User: The target is the Spiroplasma UPF0122 protein HER12_01540.

Target sequence: MNSLHLEKVEHYYSLFALYHPLLTDKQQKYFREYFLNNLSLQEIAKSLKVSRNAVSDSLQKTMKLLDEYEKKLHLYKKYQARKKIYDKHLDSQFVLKLQEIDKI

Starting nanobody, numbered sequentially along the chain: QVQLVESGGGLVQAGGSLRLSCAASRYTLNSYYIAWFRRAPGKEREFVAAIFALGGLPYYADSVKGRFTISRDHAKNTVSLQMNSLRPEDTAVYYCAIIPSFASLLNLDKINYWGQGTRVTVSA

Computed backbone of the complex, before any changes:
């Protein structure tokens, strides 16, 4: 476990949480197996009966799409800005309602 | 001041299961990254599992993947660690923490909010 890997995981987990409905079922599946289930490219390829290159290509494409969506839509940047405001008012019923909306 | 309280530890035979819970006294855990760490006798704290604030996505240490599951319970305002297929080497004091970022997993000095810990003993 190293700093560059953790930054990559945190970055793409956050973007995936926001943008996964825009990905294909296959892209979501490979992402979940690799990042959430911590499987190697080889393990995923064996399990799903596809080539290692197909898994690698799908993951690279998925990460590129997630970065492109965030560059255009800024949902994560906006979420971070809202969170800064919420953290100053944690006992507010208004903030609690807004946090529930953000979970949709 | 935030106080985190772990519960659910105990003695269990190898192959058994335990469910740990982490609760906060004064505000919701739902908006924070929550991580479990453990400390075996004579060792330093090591990362076990984390759950993201956004989307509730889990992240696991290699040593526990497939055996442990981290989850949130919104109604109870808790984060739980379901530990299955327990082994003697899982014996440790387990701590929950609020972490500011995943970089904190490499530098525990950045973590300001720890629970007191709950003891898990796995007998052979």
């Amino acid at each position: 476990m190293n700093s560059l890997h953790l930054e990559k995981v945190e970055h793409y987990y956050s973007l995936f949480a926001l943008y996964h409905p825009l990905l294909t079922d296959k892209q979501q599946k490979y992402f979940r197996e690799y990042f959430l289930n911590n499987l190697s490219l080889q393990e995923i390829a064996k399990s799903l009966k596809v080539s290692r290159n197909a898994v690698s290509d799908s993951l690279q494409k998925t990460m590129k799409l997630l970065d492109e969506y965030e560059k255009k839509l800024h949902l994560y940047k906006k979420y971070q800005a809202r969170k800064k405001i919420y953290d100053k008012h944690l006992d507010s019923q208004f903030v609690l309602k807004l946090q529930e909306i953000d979970k949709i | 001041q935030v106080q985190l309280v772990e519960s659910g530890g105990g003695l269990v035979q190898a192959g058994g299961s335990l469910r740990l819970s982490c609760a906060a006294s004064r505000y919701t855990l739902n908006s924070y990254y929550i991580a479990w760490f453990r400390r075996a006798p004579g060792k330093e704290r090591e990362f076990v599992a984390a759950i993201f604030a956004l989307g509730g996505l889990p992240y696991y240490a290699d040593s526990v993947k497939g055996r442990f599951t981290i989850s949130r319970d919104h109604a109870k305002n808790t984060v739980s660690l379901q530990m299955n297929s327990l082994r003697p080497e899982d014996t440790a004091v387990y701590y929950c923490a609020i972490i500011p970022s995943f970089a904190s997993l490499l530098n525990l000095d950045k973590i300001n909010y720890w629970g007191q810990g709950t003891r898990v003993t796995v007998s052979a």

Expert: All structures and binding effects here are predictions rather than measurements, and they may be mistaken.

User: The first step is Y59L in the binder's CDR2. Y59 hydrogen-bonds to target H5 and rests against L6 and V9. Does leucine improve the fit?

Expert: No, predicted binding is about the same, so the starting sequence remains the working design. L59 only grazes target M1, L6 and Y13, while binder F102 gains contact with target Y13. The tyrosine's hydrogen bond appears dispensable.

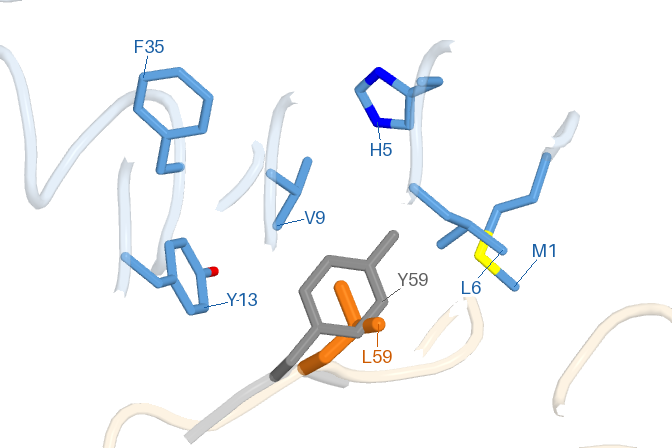
Y59L, with the old side chain in gray, the new one in orange, and target residues including H5, L6, V9 and Y13 in blue. These views use one predicted model apiece and draw its polar contacts as dashes; the text follows the consensus of the predictions, so the two can differ.

User: Next come Y32F in CDR1 and S101G in CDR3. Y32 lies against target L90, and S101 brushes target E10. Would the pair be worth keeping?

Expert: Not especially; modelled binding barely changes. Both contacts persist, the backbone of binder S31 gains a hydrogen bond to target K83, and binder K65 settles against target N38. Neither lost hydroxyl seems essential.

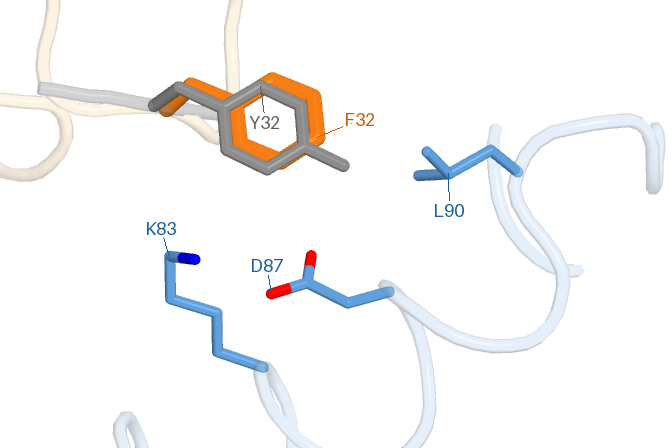
Y32F beside target K83, D87 and L90.

User: Binder L57, in CDR2, touches target Y13 and L36, while Y59 meets target H5, L6 and V9. Will the target be bound less tightly after L57P with Y59F?

Expert: Yes, far less tightly in the prediction, and no reliable bound arrangement emerges. Since position 59 tolerates losing its hydroxyl in Y59L, proline distorting the backbone is the likelier cause, though this step does not isolate it.

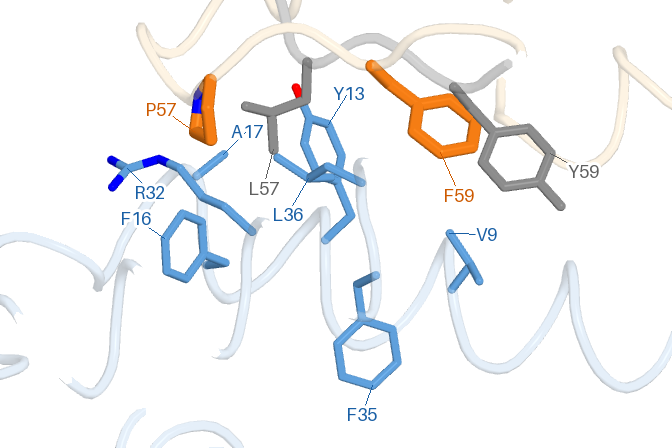
L57P and Y59F near target V9, Y13 and L36.

User: Would P58A with F102L compromise the binder's hold? P58 skims target Y13 and L36. F102, in CDR3, covers target L6, V9 and E10, and its backbone hydrogen-bonds to E10.

Expert: Unlikely; the computed hold stays about level, and neither mutation is kept. A58 makes the same light contacts, and L102 retains target V9, E10 and the backbone bond, though not L6. An aliphatic side chain apparently can stand in for the ring.

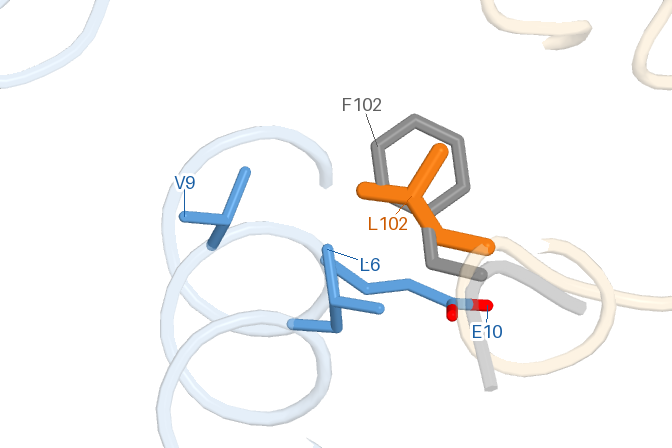
F102L against target L6, V9 and E10.

User: What does F102R, replacing that same ring over target L6, V9 and E10, do to affinity?

Expert: It lowers predicted affinity sharply, leaving no dependable picture of the complex. Arginine might look like a partner for target E10, but it probably puts a charge against the nonpolar L6 and V9, where shedding water is costly. F102 stays.

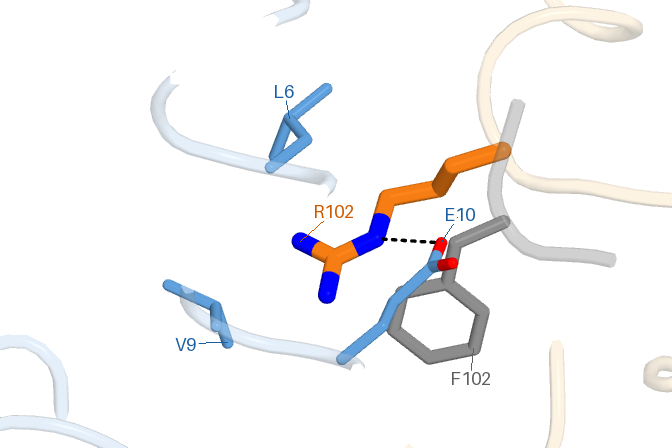
F102R with target L6, V9 and E10.

User: Does L57Y, replacing the leucine that sits on target Y13 and L36, improve complementarity?

Expert: Yes, predicted binding improves, and L57Y enters the working design. Y57 keeps both contacts and also reaches target F16 and A17. The broad ring probably covers more of this hydrophobic patch than leucine can.

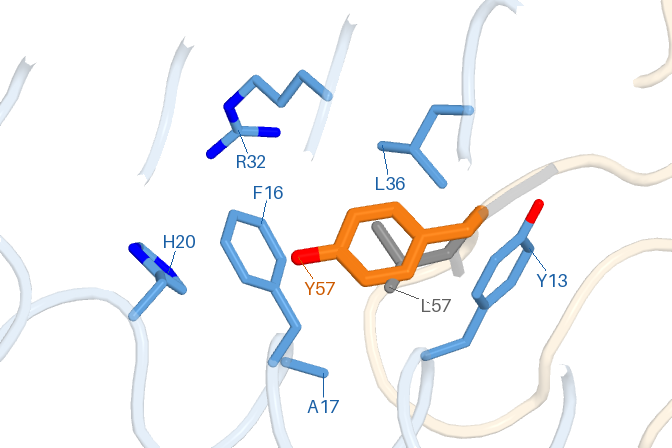
L57Y among target Y13, F16, A17 and L36.

User: Binder Y57 now spans target Y13, F16, A17 and L36. Would Y57N be worth adopting?

Expert: No, modelled binding declines, so tyrosine stays. N57 reaches only target Y13 and L36, and binder F102 loses contact with target V9. A short polar amide seems a poor cover for this patch.

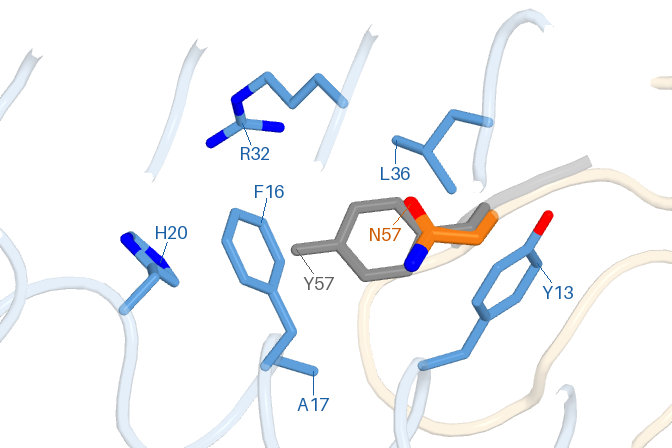
Y57N facing target Y13, F16, A17 and L36.

User: Take Y33I with F102L. Y33, in CDR1, leans on target E10 and hydrogen-bonds to it; F102 contacts target L6, V9 and E10. Is the target then held less tightly?

Expert: No, it is predicted to be held more tightly, and both mutations join Y57 in the working design. I33 hardly reaches target E10, while L102 keeps all three contacts and the backbone bond. Binder F52 loses a contact with target V9. These contacts do not explain the gain, and neither mutation can take sole credit.

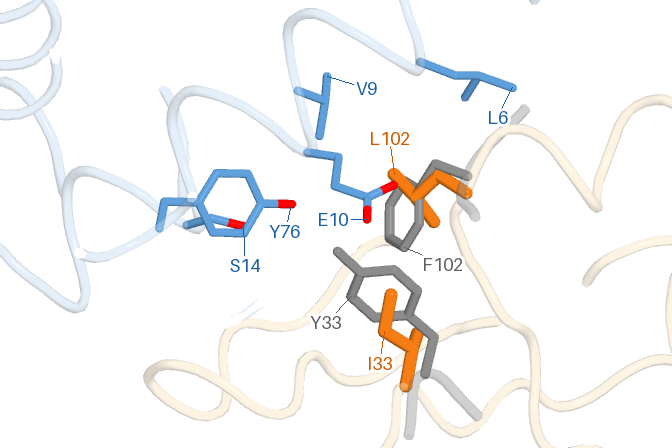
Y33I and F102L near target L6, V9, E10 and S14.

User: Binder L54, in CDR2, nestles among target S14, L18, Y76 and Y79. Is L54H likely to weaken the hold?

Expert: Yes, the computed hold is far weaker, so leucine remains. H54 contacts only target A17 and Y79. This largely nonpolar pocket between helices probably suits a branched hydrocarbon better than a flat, polar ring.

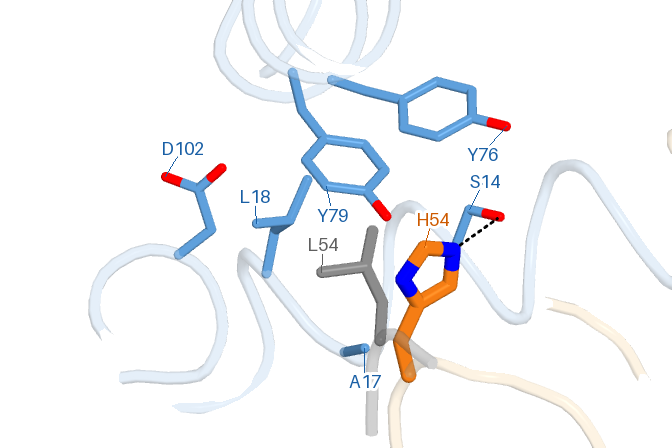
L54H among target S14, A17, L18, Y76 and Y79.

User: What do F52V and L54W together do to affinity? F52, also in CDR2, lies on target E10 and Y13, and L54 occupies that same pocket.

Expert: They greatly lower expected affinity and are dropped. V52 keeps only target Y13. W54 touches target S14, A17, L18 and Y79 and hydrogen-bonds to the S14 backbone, but loses Y76. Tryptophan may be too bulky to seat as leucine does, although either mutation could contribute.

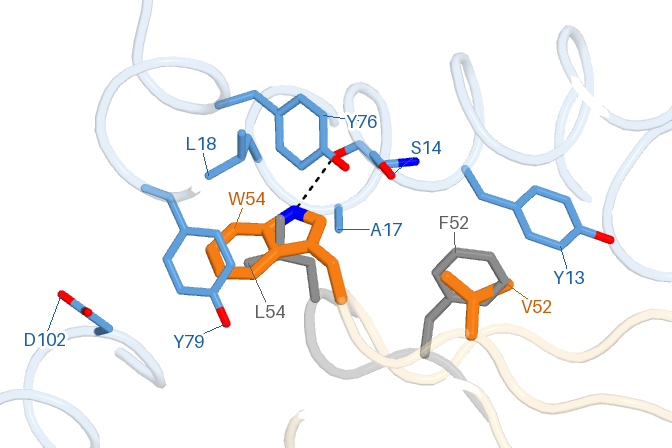
F52V and L54W with target Y13, S14, L18, Y76 and Y79.

User: Binder G55 just brushes target A17, and L105, in CDR3, rests on target M1 and L6. Does G55P with L105G improve the fit?

Expert: No, predicted binding is far worse, and the binder cannot be placed with confidence. Proline may strain the turn beside binder L54, while glycine at 105 removes a hydrophobic side chain. The two effects cannot be separated here.

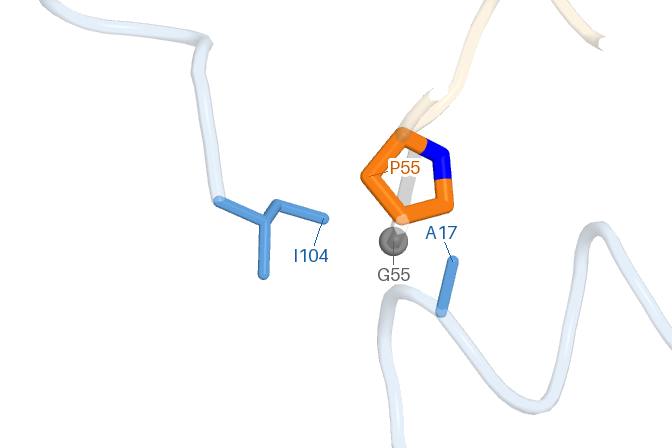
G55P near target A17 and I104.

User: Would R26Y with Y113D be worth keeping? R26, in CDR1, has no lasting target contact, and Y113, in CDR3, touches target L90.

Expert: Not especially; computed binding hardly moves. Neither new residue engages the target consistently, which suggests that the contact made by binder Y113 is peripheral.

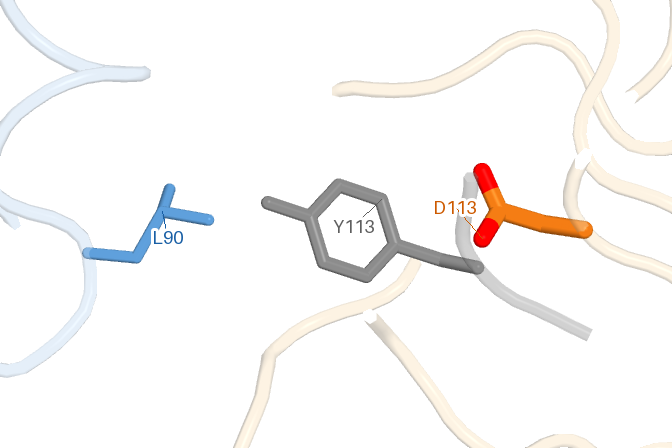
Y113D beside target L90.

User: Binder S31, in CDR1, sits against target Q99, and Y57 covers target Y13, F16, A17 and L36. Will binding be looser after S31D with Y57T?

Expert: Yes, much looser as modelled, so neither is kept. D31 holds its contact and adds a hydrogen bond to target Q99, but T57 gives up target F16 and A17. That echoes Y57N and points to the missing ring, though the new charge may also cost something.

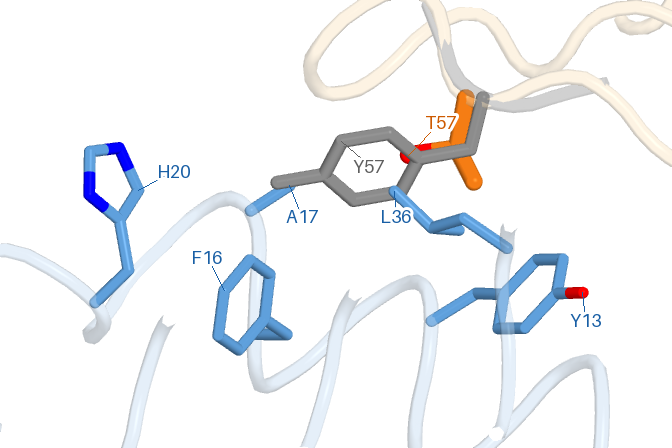
Y57T facing target Y13, F16, A17 and L36.

User: Would S101H, at a serine that only grazes target E10, compromise the hold?

Expert: Unlikely; the predicted hold is much the same, and the working design keeps serine. H101 does hydrogen-bond to target E10, but that bond may merely replace ones both groups would make with water.

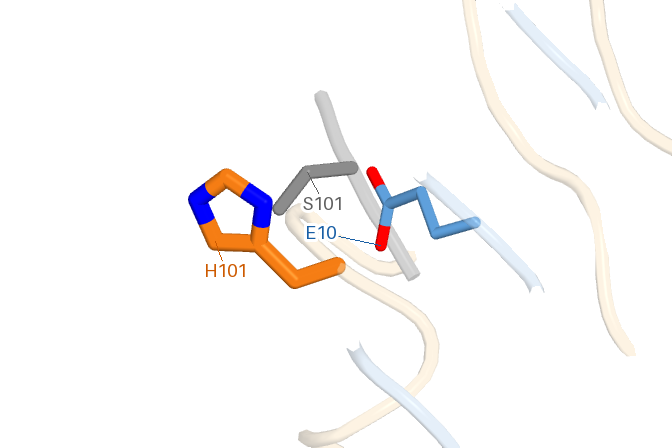
S101H next to target E10.

User: What do S31L and Y32T do to affinity? S31 touches target Q99, while Y32 now lies against target K83 and L90 and hydrogen-bonds to Q99.

Expert: They lower modelled affinity and are set aside. L31 still meets target Q99, but T32 has no persistent contact. The cost could come from the lost tyrosine contacts, from leucine in polar surroundings, or both.

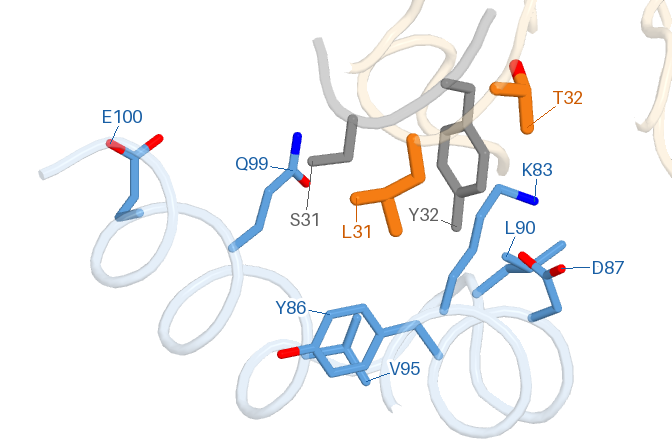
S31L and Y32T near target K83, L90 and Q99.

User: Does S101K with L106I improve complementarity? S101 skims target E10, and L106, in CDR3, rests on target N2, S3 and L6.

Expert: No, predicted binding is essentially unchanged, and so the working design stands. I106 keeps the same three partners, K101 scarcely reaches target E10, and binder L105 loses contact with target L6. An opposite charge nearby seems to offer little without a close pairing.

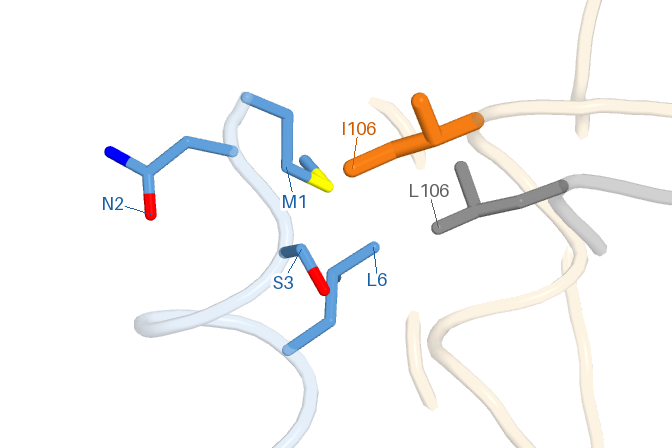
L106I against target M1, N2, S3 and L6.

User: Binder F52 contacts target E10 and Y13, and P100, in CDR3, lightly touches target E10 and K83. Would F52V with P100L be worth adopting?

Expert: Not especially; expected binding barely shifts. V52 retains only target Y13, and L100 grazes target E10. Since F52V is tolerated here, L54W looks the likelier cause of the earlier loss when those two are paired.

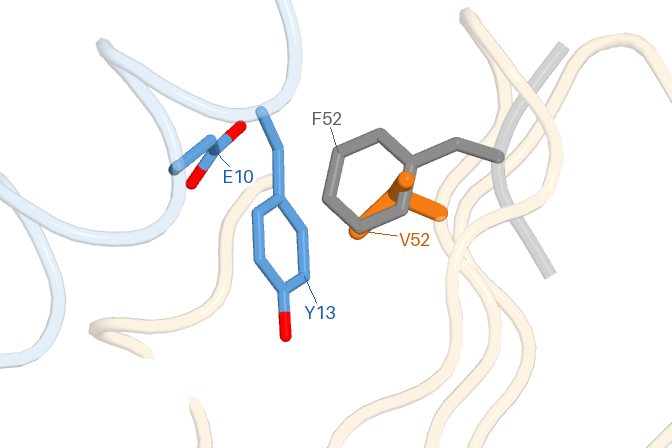
F52V beside target E10 and Y13.

User: Binder Y32 engages target K83, L90 and Q99, and Y57 spans target Y13, F16, A17 and L36. Will the target be bound less tightly after Y32Q with Y57K?

Expert: Yes, predicted binding is far weaker, with no trustworthy bound structure to inspect. Lysine on the hydrophobic patch is a plausible cause, in line with the other replacements of Y57, but Y32Q may share the blame.

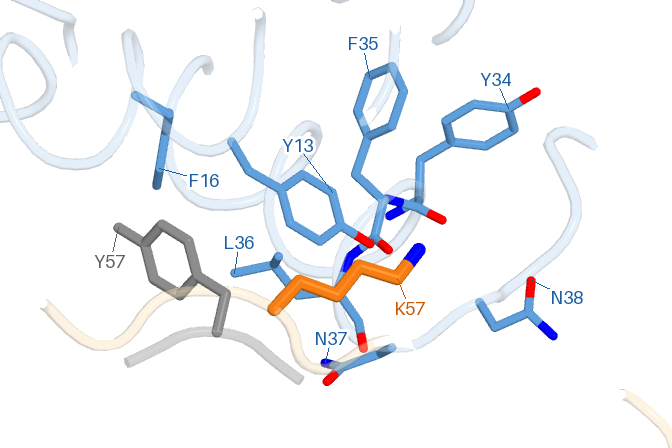
Y57K laid onto the earlier design's pose, near target Y13, F16 and L36.

User: Would Y32G with L105I compromise the hold? Y32 meets target K83, L90 and Q99, and L105 lies on target M1 and L6.

Expert: Unlikely; the hold is predicted to tighten, and both mutations enter the working design. G32 only brushes target Y79 and K83, and I105 keeps target L6. Elsewhere, binder L54 gains target A17, and framework H74 hydrogen-bonds to target K103. Removing the ring may let the binder settle differently, but neither mutation is tested alone.

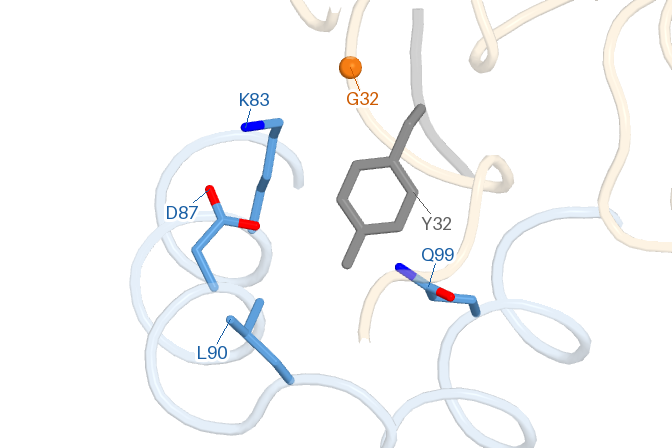
Y32G near target K83, D87, L90 and Q99.

User: Which design comes out best overall?

Expert: The one carrying Y32G, Y33I, L57Y, F102L and L105I. Its predicted binding is far better than the starting nanobody's, and its interface is modelled with confidence.

Its sequence: QVQLVESGGGLVQAGGSLRLSCAASRYTLNSGIIAWFRRAPGKEREFVAAIFALGGYPYYADSVKGRFTISRDHAKNTVSLQMNSLRPEDTAVYYCAIIPSLASILNLDKINYWGQGTRVTVSA

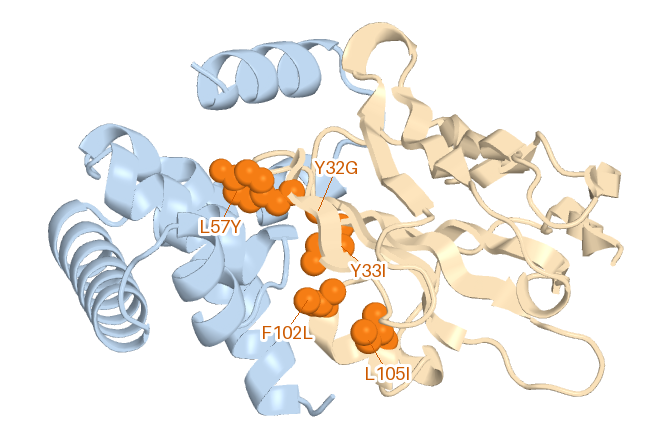
The whole final complex, with the target in pale blue, the binder in pale orange, and side chains that differ from the start as orange spheres.

User: What does this target want from a binder?

Expert: The predictions favor well-fitted hydrophobic cover on its helices, centered on CDR2. Binder position 57 does best with tyrosine across target Y13, F16, A17 and L36, and position 54 with leucine among target S14, A17, L18, Y76 and Y79.

In CDR3, they favor leucine or phenylalanine at 102, lying over target L6 and V9 with a backbone hydrogen bond to E10. Leucine or isoleucine at binder 105 and 106 covers the target's N-terminal end. CDR1 needs no ring at 32 or 33: the best design has glycine and isoleucine there, though each arrives with a partner mutation. Binder positions 52, 59, 101 and 113 appear more forgiving.

The predictions disfavor short polar or charged residues at 57, histidine and probably tryptophan at 54, arginine at 102, and probably proline at 55 or 57. An extra hydrogen bond alone is no assurance of better predicted binding.